Side-chain replacements in an antibody Fv against the glycine cleavage system transcriptional repressor

The target is the glycine cleavage system transcriptional repressor, with the sequence: MNQSLIISALGSNRPGLLEGLTRHISQSGCNVSHSRCSLIDGHVLFVARLTGSWDTLARLEASAERLRRELDLDLQLRRIESRPERSHRLPYTVDIVARDRTGTLTELLSFFSEYEVEVAEVVTQSYVSDHTDTPMATIQMTVHIPDAQPLTLVRDHFMELCDRLNLDGLMEPIKH

The starting antibody Fv is: VH: QVQLVQSGAELKKPGASVKLSCKASGYTFTDYTMSWVKQATGQGLEWIGEIFALFDKTYYNEKFKGRATLTADKSTSTAYMELRSLRSEDSAVYFCARGRFGNPFDIWGTGTTVTVSS VL: DIQMTQSPSSLSASVGDRVTITCKASDHINIHLAWYQQKPGQAPRLLISGASSRETGVPSRFSGSGTGKDYTLTISSLQPEDFATYYCQQIYDRPLTFGGGTKVEIK

Here is the predicted structure of the unmutated complex.
């Protein structure tokens, strides 16, 4: 009987860190069924869903404090008890270019929350425009809109939000 | 001064390929998208696709997907469109045009004429 | 794909006339519509964005209106330099489709 556990790890990147962490996970008998890894300013963030028997996952949980010390990681583990119901949701991409300012992401997330839109992924990058020396930001999202929402209205209101906030933005369905 | 300078006229045989260029100047190339638009003689405008050079991300009109390839060179601020397996109906003027997500095309190149004849 | 149907395909008018060009989308585009002017041998020129916002340098005799699927470009007093072909474009959904064009002849 397979169960699932979410692991998150944060630490200063160094040679062998991820290798050491993943080696321990596999040696405990757990399988990594889904993962994401990011490197931000010399720090590694690793998030994964692990599967295994109740006992296999328990062994990993029991070794967590040793892993924290040996790998110098902020490490969290969380058991997943229920399978989320399959959502009747439609996937959309969101692409934004704008001046970099505080609060833009929050306004976007607040908008999506109002319409019960699930935000599945957010990638942001800051850069400086070559000709204007202006701090700029890009925001790329994958969102899932409930079938119950009026999709045209959500898209229209998103574009109105972009106009109000002076964002160059487009939201459109994922087609392939 | 914002400009899009397009490459010169092309004469090709059916089945050949063509690669057109569009060099941008006077603005930050990676802040904007670059679209390509076809206009056959005496005909209207047809959107081929666009590229957002910062991420090398492309969007295609399905009609051209598989034959058109959009690329960009950020170091030279130049967008390219390659069209393969040319046919006589590909004879047209091809424009590059600057855009932004959710916004129309505010700057256009002068166009490149492509002639496909046997 | 959203189709853009422009009418008329051509028209003739005298200097000083009021000219109206319509553009109908096959699906909702909620003012995400642009108008372009193209003179022979030239690239298109953006006139109007957001259905009604004139671009810098565009004469005030050009105006746009509409909502939903139905949009109009109006030239309130036609001038000799307005001889051109006019195109609408929707920017709501990719592919970013154009109308078939309206050729305006001054006579």
């Amino acid at each position: 009987m397979n169960q699932s556990l979410i692991i998150s790890a944060l630490g200063s990147n160094r040679p062998g860190l991820l290798e050491g962490l993943t080696r321990h996970i596999s040696q405990s008998g757990c399988n990594v069924s889904h993962s994401r890894c990011s490197l931000i300013d010399g720090h590694v963030l690793f998030v994964a869903r692990l599967t295994g028997s109740w006992d296999t996952l328990a062994r990993l949980e029991a070794s967590a404090e040793r892993l924290r010390r040996e790998l110098d990681l902020d490490l969290q583990l969380r058991r997943i008890e229920s399978r989320p119901e399959r959502s009747h949701r439609l996937p959309y991409t969101v692409d934004i270019v704008a001046r970099d300012r505080t609060g833009t992401l929050t306004e976007l997330l607040s908008f999506f929350s109002e319409y019960e839109v699930e935000v599945a992924e957010v990638v942001t990058q800051s850069y400086v425009s070559d000709h204007t020396d202006t701090p700029m930001a890009t925001i790329q999202m994958t969102v899932h809109i409930p079938d119950a929402q009026p999709l045209t209205l959500v898209r229209d209101h998103f574009m109105e939000l972009c106009d109000r906030l002076n964002l160059d933005g487009l939201m459109e369905p994922i087609k392939h | 001064q914002v400009q899009l300078v397009q490459s010169g006229a092309e004469l090709k045989k059916p089945g050949a390929s063509v690669k057109l260029s569009c060099k941008a100047s006077g603005y930050t190339f990676t802040d904007y998208t670059m679209s390509w638009v076809k206009q056959a003689t005496g005909q209207g405008l047809e959107w081929i696709g666009e590229i957002f050079a910062l991420f090398d991300k492309t969007y295609y009109n399905e009609k051209f997907k598989g034959r058109a390839t959009l690329t960009a060179d950020k170091s030279t601020s130049t967008a390219y469109m390659e069209l393969r397996s040319l046919r006589s109906e590909d004879s047209a003027v091809y424009f590059c045009a600057r855009g932004r997500f959710g916004n129309p095309f505010d700057i256009w190149g002068t166009g490149t004429t492509v002639t496909v004849s046997s | 794909d959203i189709q853009m149907t422009q009418s008329p395909s051509s028209l003739s008018a005298s200097v000083g006339d009021r000219v109206t060009i319509t553009c109908k989308a096959s699906d909702h585009i909620n003012i995400h519509l642009a108008w372009y002017q193209q003179k022979p041998g030239q690239a298109p020129r953006l006139l109007i964005s957001g259905a009604s916002s004139r671009e810098t340098g565009v004469p005030s005799r050009f105006s746009g209106s509409g909502t939903g699927k139905d949009y109009t470009l109006t030239i309130s007093s036609l001038q000799p330099e307005d001889f051109a072909t006019y195109y609408c474009q929707q920017i709501y959904d990719r592919p970013l489709t154009f109308g078939g064009g309206t050729k305006v002849e001054i006579k």

The site spans strands carrying Asp95, Val97, Tyr127, Thr138 and the stretch from Asp168 to Glu172, together with a helical surface presenting Arg155, Asp156, Met159 and Asp163. Target residues have no prefix, while H: and L: mark the antibody's heavy and light chains. Numbering is sequential along each chain. All structures and binding outcomes here are model predictions, and none comes from an assay. Each variant is built on and compared with the reference, the best design so far.

The first variant, H:L54D, replaces a CDR-H2 leucine that rests against Tyr127. Predicted affinity decreases sharply, and the model cannot place the antibody with confidence. A carboxylate is probably costly to desolvate beside this aromatic ring.

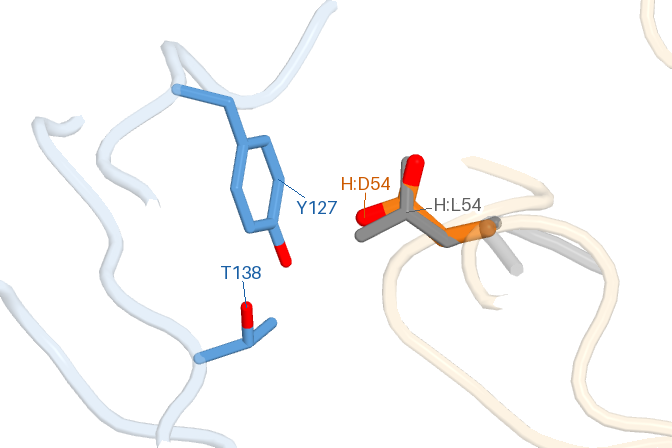
H:L54D overlaid on the reference pose near Tyr127 and Thr138, with the old side chain gray, the new one orange and target residues blue. In every panel, a dashed line is a polar contact in that particular model; the description keeps to bonds found in a majority of the models.

In H:N103G/L:Y92S, the original asparagine only grazes Asp168, whereas the tyrosine lies against Arg155, bonds to it through the backbone and hydrogen-bonds to Asp156. The pair is computed to be strongly unfavorable, with no reliable binding geometry. Losing the tyrosine is the likelier cause, although the two effects are not separated.

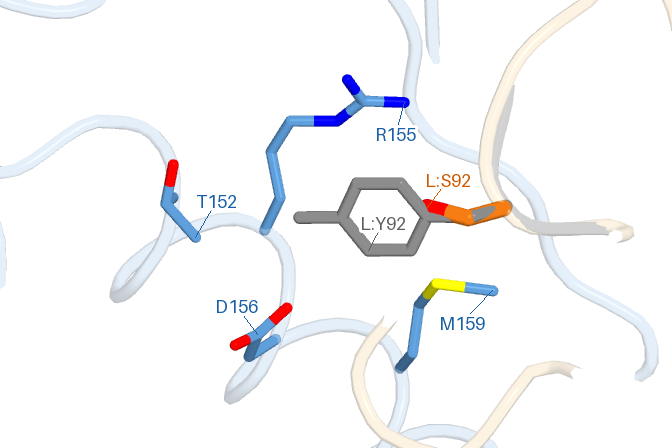
L:Y92S overlaid on the reference pose near Arg155, Asp156 and Met159.

H:F101G removes a CDR-H3 side chain that contacts Asp95, Val97 and Gly169, at a position whose backbone pairs with that of Gly169. By the model, this variant is far less likely to bind. No dependable complex emerges, plausibly because glycine both leaves a gap and loosens the loop.

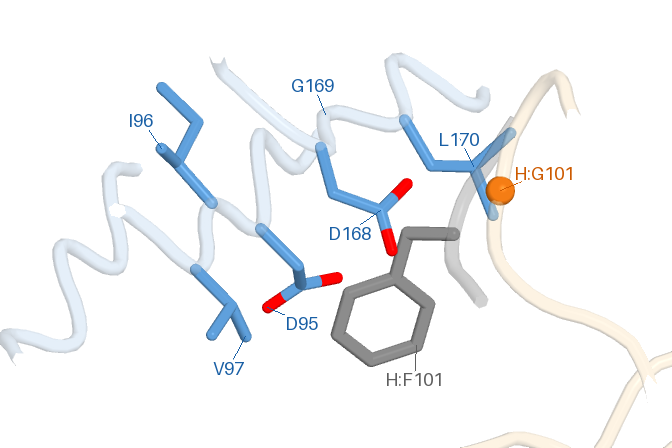
H:F101G with Asp95, Val97 and Asp168 to Leu170.

L:Y92L changes only the tyrosine that engages Arg155 and Asp156. The variant is predicted to bind much more weakly, and its placement is uncertain, so the starting design remains the reference. Hydrophobic bulk alone seems insufficient here, since leucine lacks both the flat ring and the hydroxyl that can bond to Asp156.

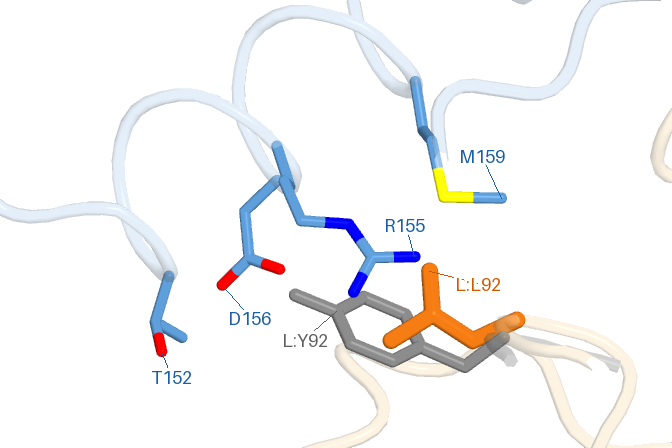
L:Y92L overlaid on the reference pose near Arg155, Asp156 and Met159.

H:G102R/L:H32Q alters a glycine in marginal contact with Met159, Gly169 and Leu170, and a histidine that leans on Met159. Predicted affinity increases, and this variant becomes the reference. H:Arg102 lies along Met159 and Asp168, forms a salt bridge with Asp163 and makes a backbone hydrogen bond to Asp168. L:Gln32 hardly reaches Met159, and H:Arg100 loses its salt bridge to Asp168, while H:Leu54 gains contact with Thr138 and H:Phe55 with Asp95 and Val97. A long cationic side chain plausibly suits this acidic patch, but neither replacement is tested alone.

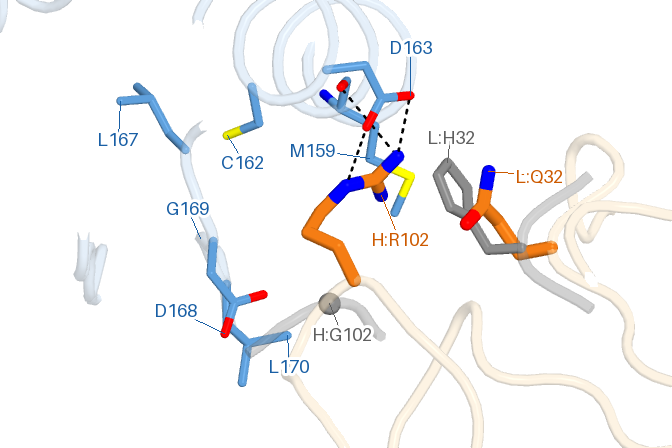
H:G102R/L:H32Q with Met159, Asp163 and Asp168.

H:L54V shortens the leucine, which now touches Val97, Tyr127 and Thr138. The variant is predicted to bind more tightly and is carried forward. Valine keeps Tyr127 and Thr138 but adds no new partner, so the contacts do not explain the gain. A compact nonpolar side chain may simply fit with less strain.

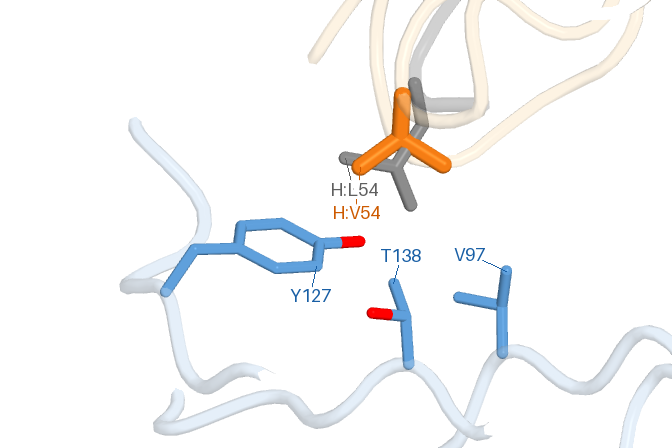
H:L54V with Val97, Tyr127 and Thr138.

H:R100F puts an aromatic ring in place of the arginine lying against Asp168. The replacement is computed to be highly unfavorable and is dropped. Phenylalanine still touches Asp168, but H:Arg102 loses its packing and backbone bond there, and H:Phe55 loses contact with Ile96. Even without its salt bridge, H:Arg100 may support the loop's shape and complement the local negative charge.

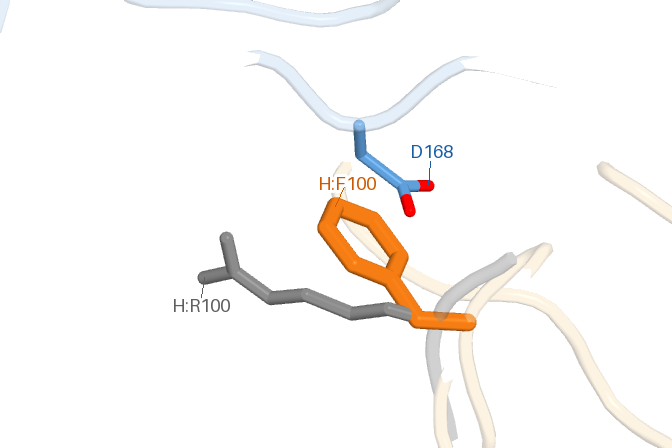
H:R100F with Asp168.

H:F101Y/H:R102L changes adjacent residues that each make a backbone bond to Asp168. In the reference, the phenylalanine contacts Asp95 and Asp168 to Leu170, while the arginine touches Met159 and pairs with Asp163. Predicted affinity is essentially unchanged, and the reference stands. Both backbone bonds survive, with H:Tyr101 against Gly169 and Leu170, and H:Leu102 against Cys162 and Gly169. New nonpolar packing may offset the lost salt bridge, though the replacements could also mask each other.

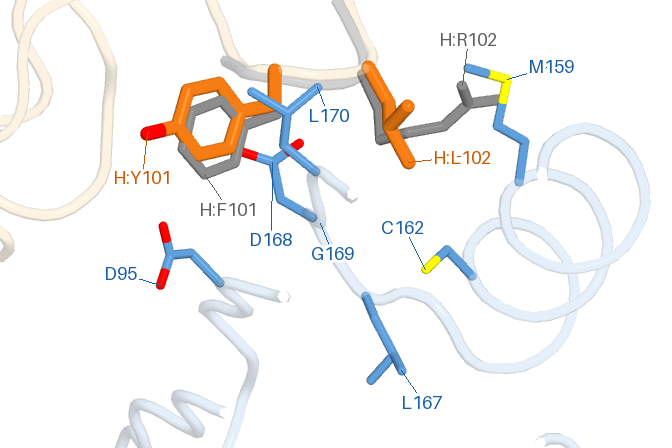
H:F101Y/H:R102L with Asp95, Met159, Cys162 and Asp168 to Leu170.

L:D93S removes a carboxylate that forms a salt bridge with Arg155 but also sits near Glu172. The change is computed to be about neutral and is not kept. Serine scarcely contacts either residue, so an attraction and a repulsion may have been removed together.

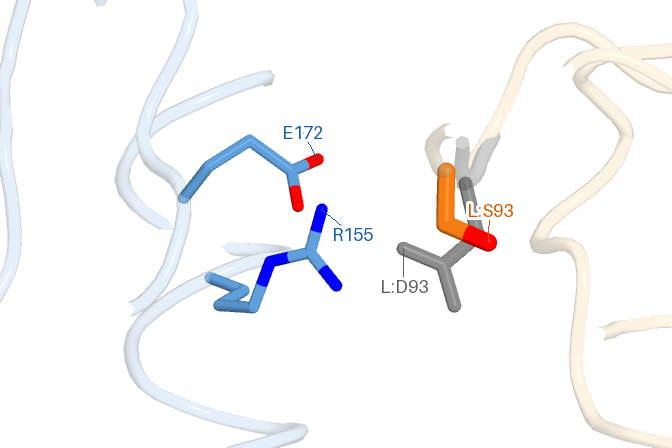
L:D93S with Arg155 and Glu172.

H:T30V/H:Y59W replaces a threonine that just brushes Tyr127 and a tyrosine that hydrogen-bonds to Asp95 and touches Leu170. By the model, the variant is more likely to bind, and it becomes the reference. H:Val30 settles against Tyr127, while H:Trp59 covers Leu170 and Glu172 and hydrogen-bonds to the latter. The close approach of L:Asp93 to Glu172 also disappears. Better packing at either position could account for the gain.

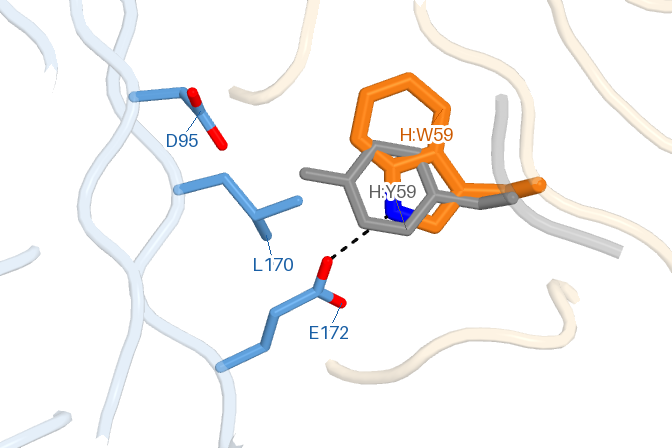
H:Y59W with Asp95, Leu170 and Glu172.

In H:V54H/H:K57E, the original valine contacts Tyr127 and Thr138, and the lysine forms a salt bridge with Asp95. Predicted affinity decreases greatly, leaving the reference as it is. Histidine retains the valine's partners, but glutamate brings negative charge next to Asp95. H:Val30 also parts from Tyr127, and H:Phe55 from Ile96 and Val97. Charge repulsion is the likeliest cause, although crowding by histidine may contribute.

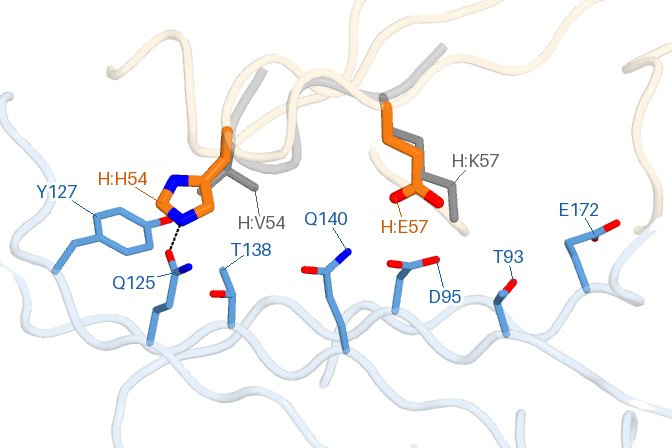
H:V54H/H:K57E with Asp95, Tyr127 and Thr138.

H:D31Q exchanges an aspartate that hydrogen-bonds to Tyr127 and Ser129 for a longer, neutral residue. The variant is predicted to bind about as tightly as the reference and is not adopted. Glutamine preserves those bonds and adds packing against Tyr127 and Met136, while H:Val30 loses Tyr127. Hydrogen bonding appears to matter more here than charge.

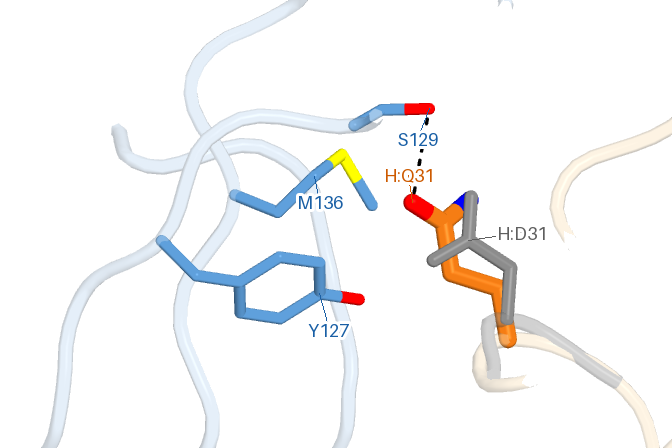
H:D31Q with Tyr127, Ser129 and Met136.

H:F52P replaces a ring that sits against Val97. Predicted affinity decreases, and the phenylalanine stays. Proline makes no persistent target contact, and nearby interactions rearrange: H:Phe55 loses Ile96, and H:Trp59 packs against Asp95 in place of Glu172. Lost nonpolar contact and an altered CDR-H2 backbone may both play a part.

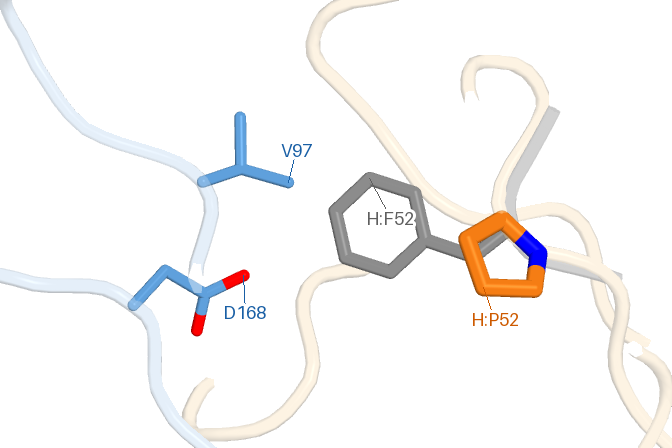
H:F52P with Val97 and Asp168.

H:F101N substitutes a small amide for the ring that contacts Asp95 and Asp168 to Leu170. The variant is predicted to bind more weakly and is set aside. Asparagine keeps the contacts from Asp168 to Leu170 and adds a hydrogen bond to the Asp168 backbone, but no longer reaches Asp95. The extra bond apparently cannot make up for the ring's broad surface.

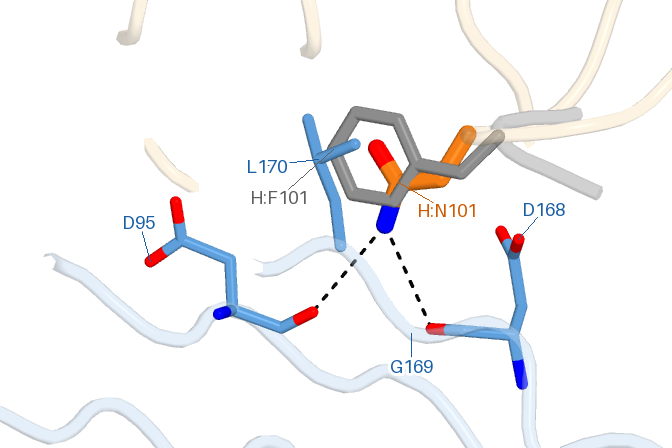
H:F101N with Asp95 and Asp168 to Leu170.

The best design overall carries H:T30V/H:L54V/H:Y59W/H:G102R/L:H32Q. It is predicted to bind much more tightly than the starting antibody, and its interface is modelled with confidence.

Its sequence is: VH: QVQLVQSGAELKKPGASVKLSCKASGYTFVDYTMSWVKQATGQGLEWIGEIFAVFDKTWYNEKFKGRATLTADKSTSTAYMELRSLRSEDSAVYFCARGRFRNPFDIWGTGTTVTVSS VL: DIQMTQSPSSLSASVGDRVTITCKASDHINIQLAWYQQKPGQAPRLLISGASSRETGVPSRFSGSGTGKDYTLTISSLQPEDFATYYCQQIYDRPLTFGGGTKVEIK

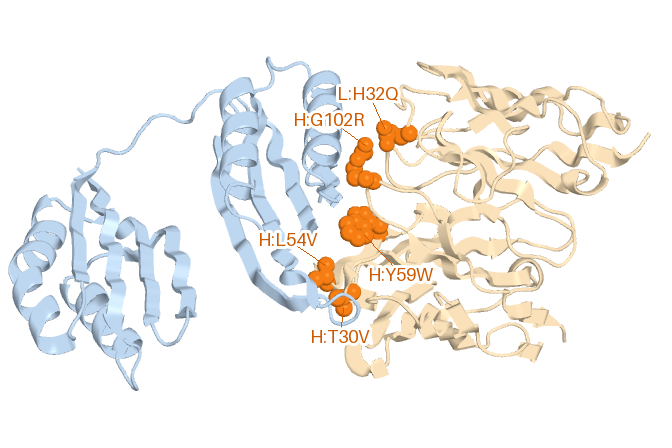
The final complex, with the target pale blue, the antibody pale orange and side chains that differ from the start as orange spheres.

The predictions favor a binder that combines aromatic packing with positive charge near the target's aspartates. In CDR-H3, this means arginine at H:100 beside Asp168 and an aromatic ring at H:101 over Gly169 and Leu170. A long side chain appears useful at H:102, where arginine reaches Asp163 and leucine is tolerated alongside H:Tyr101. In CDR-H2, the model prefers phenylalanine at H:52 against Val97, a compact nonpolar residue at H:54 and probably lysine at H:57 opposite Asp95. H:Val30 and H:Trp59 are favored as a pair, and L:Tyr92 appears to anchor the light chain at Asp156.

There is more latitude at H:31 and L:93, where the neutral polar residues tried leave predicted affinity about the same. The predictions argue against acidic residues at H:54 and probably H:57, against phenylalanine at H:100, and against giving up the rings at H:52, H:101 and L:92.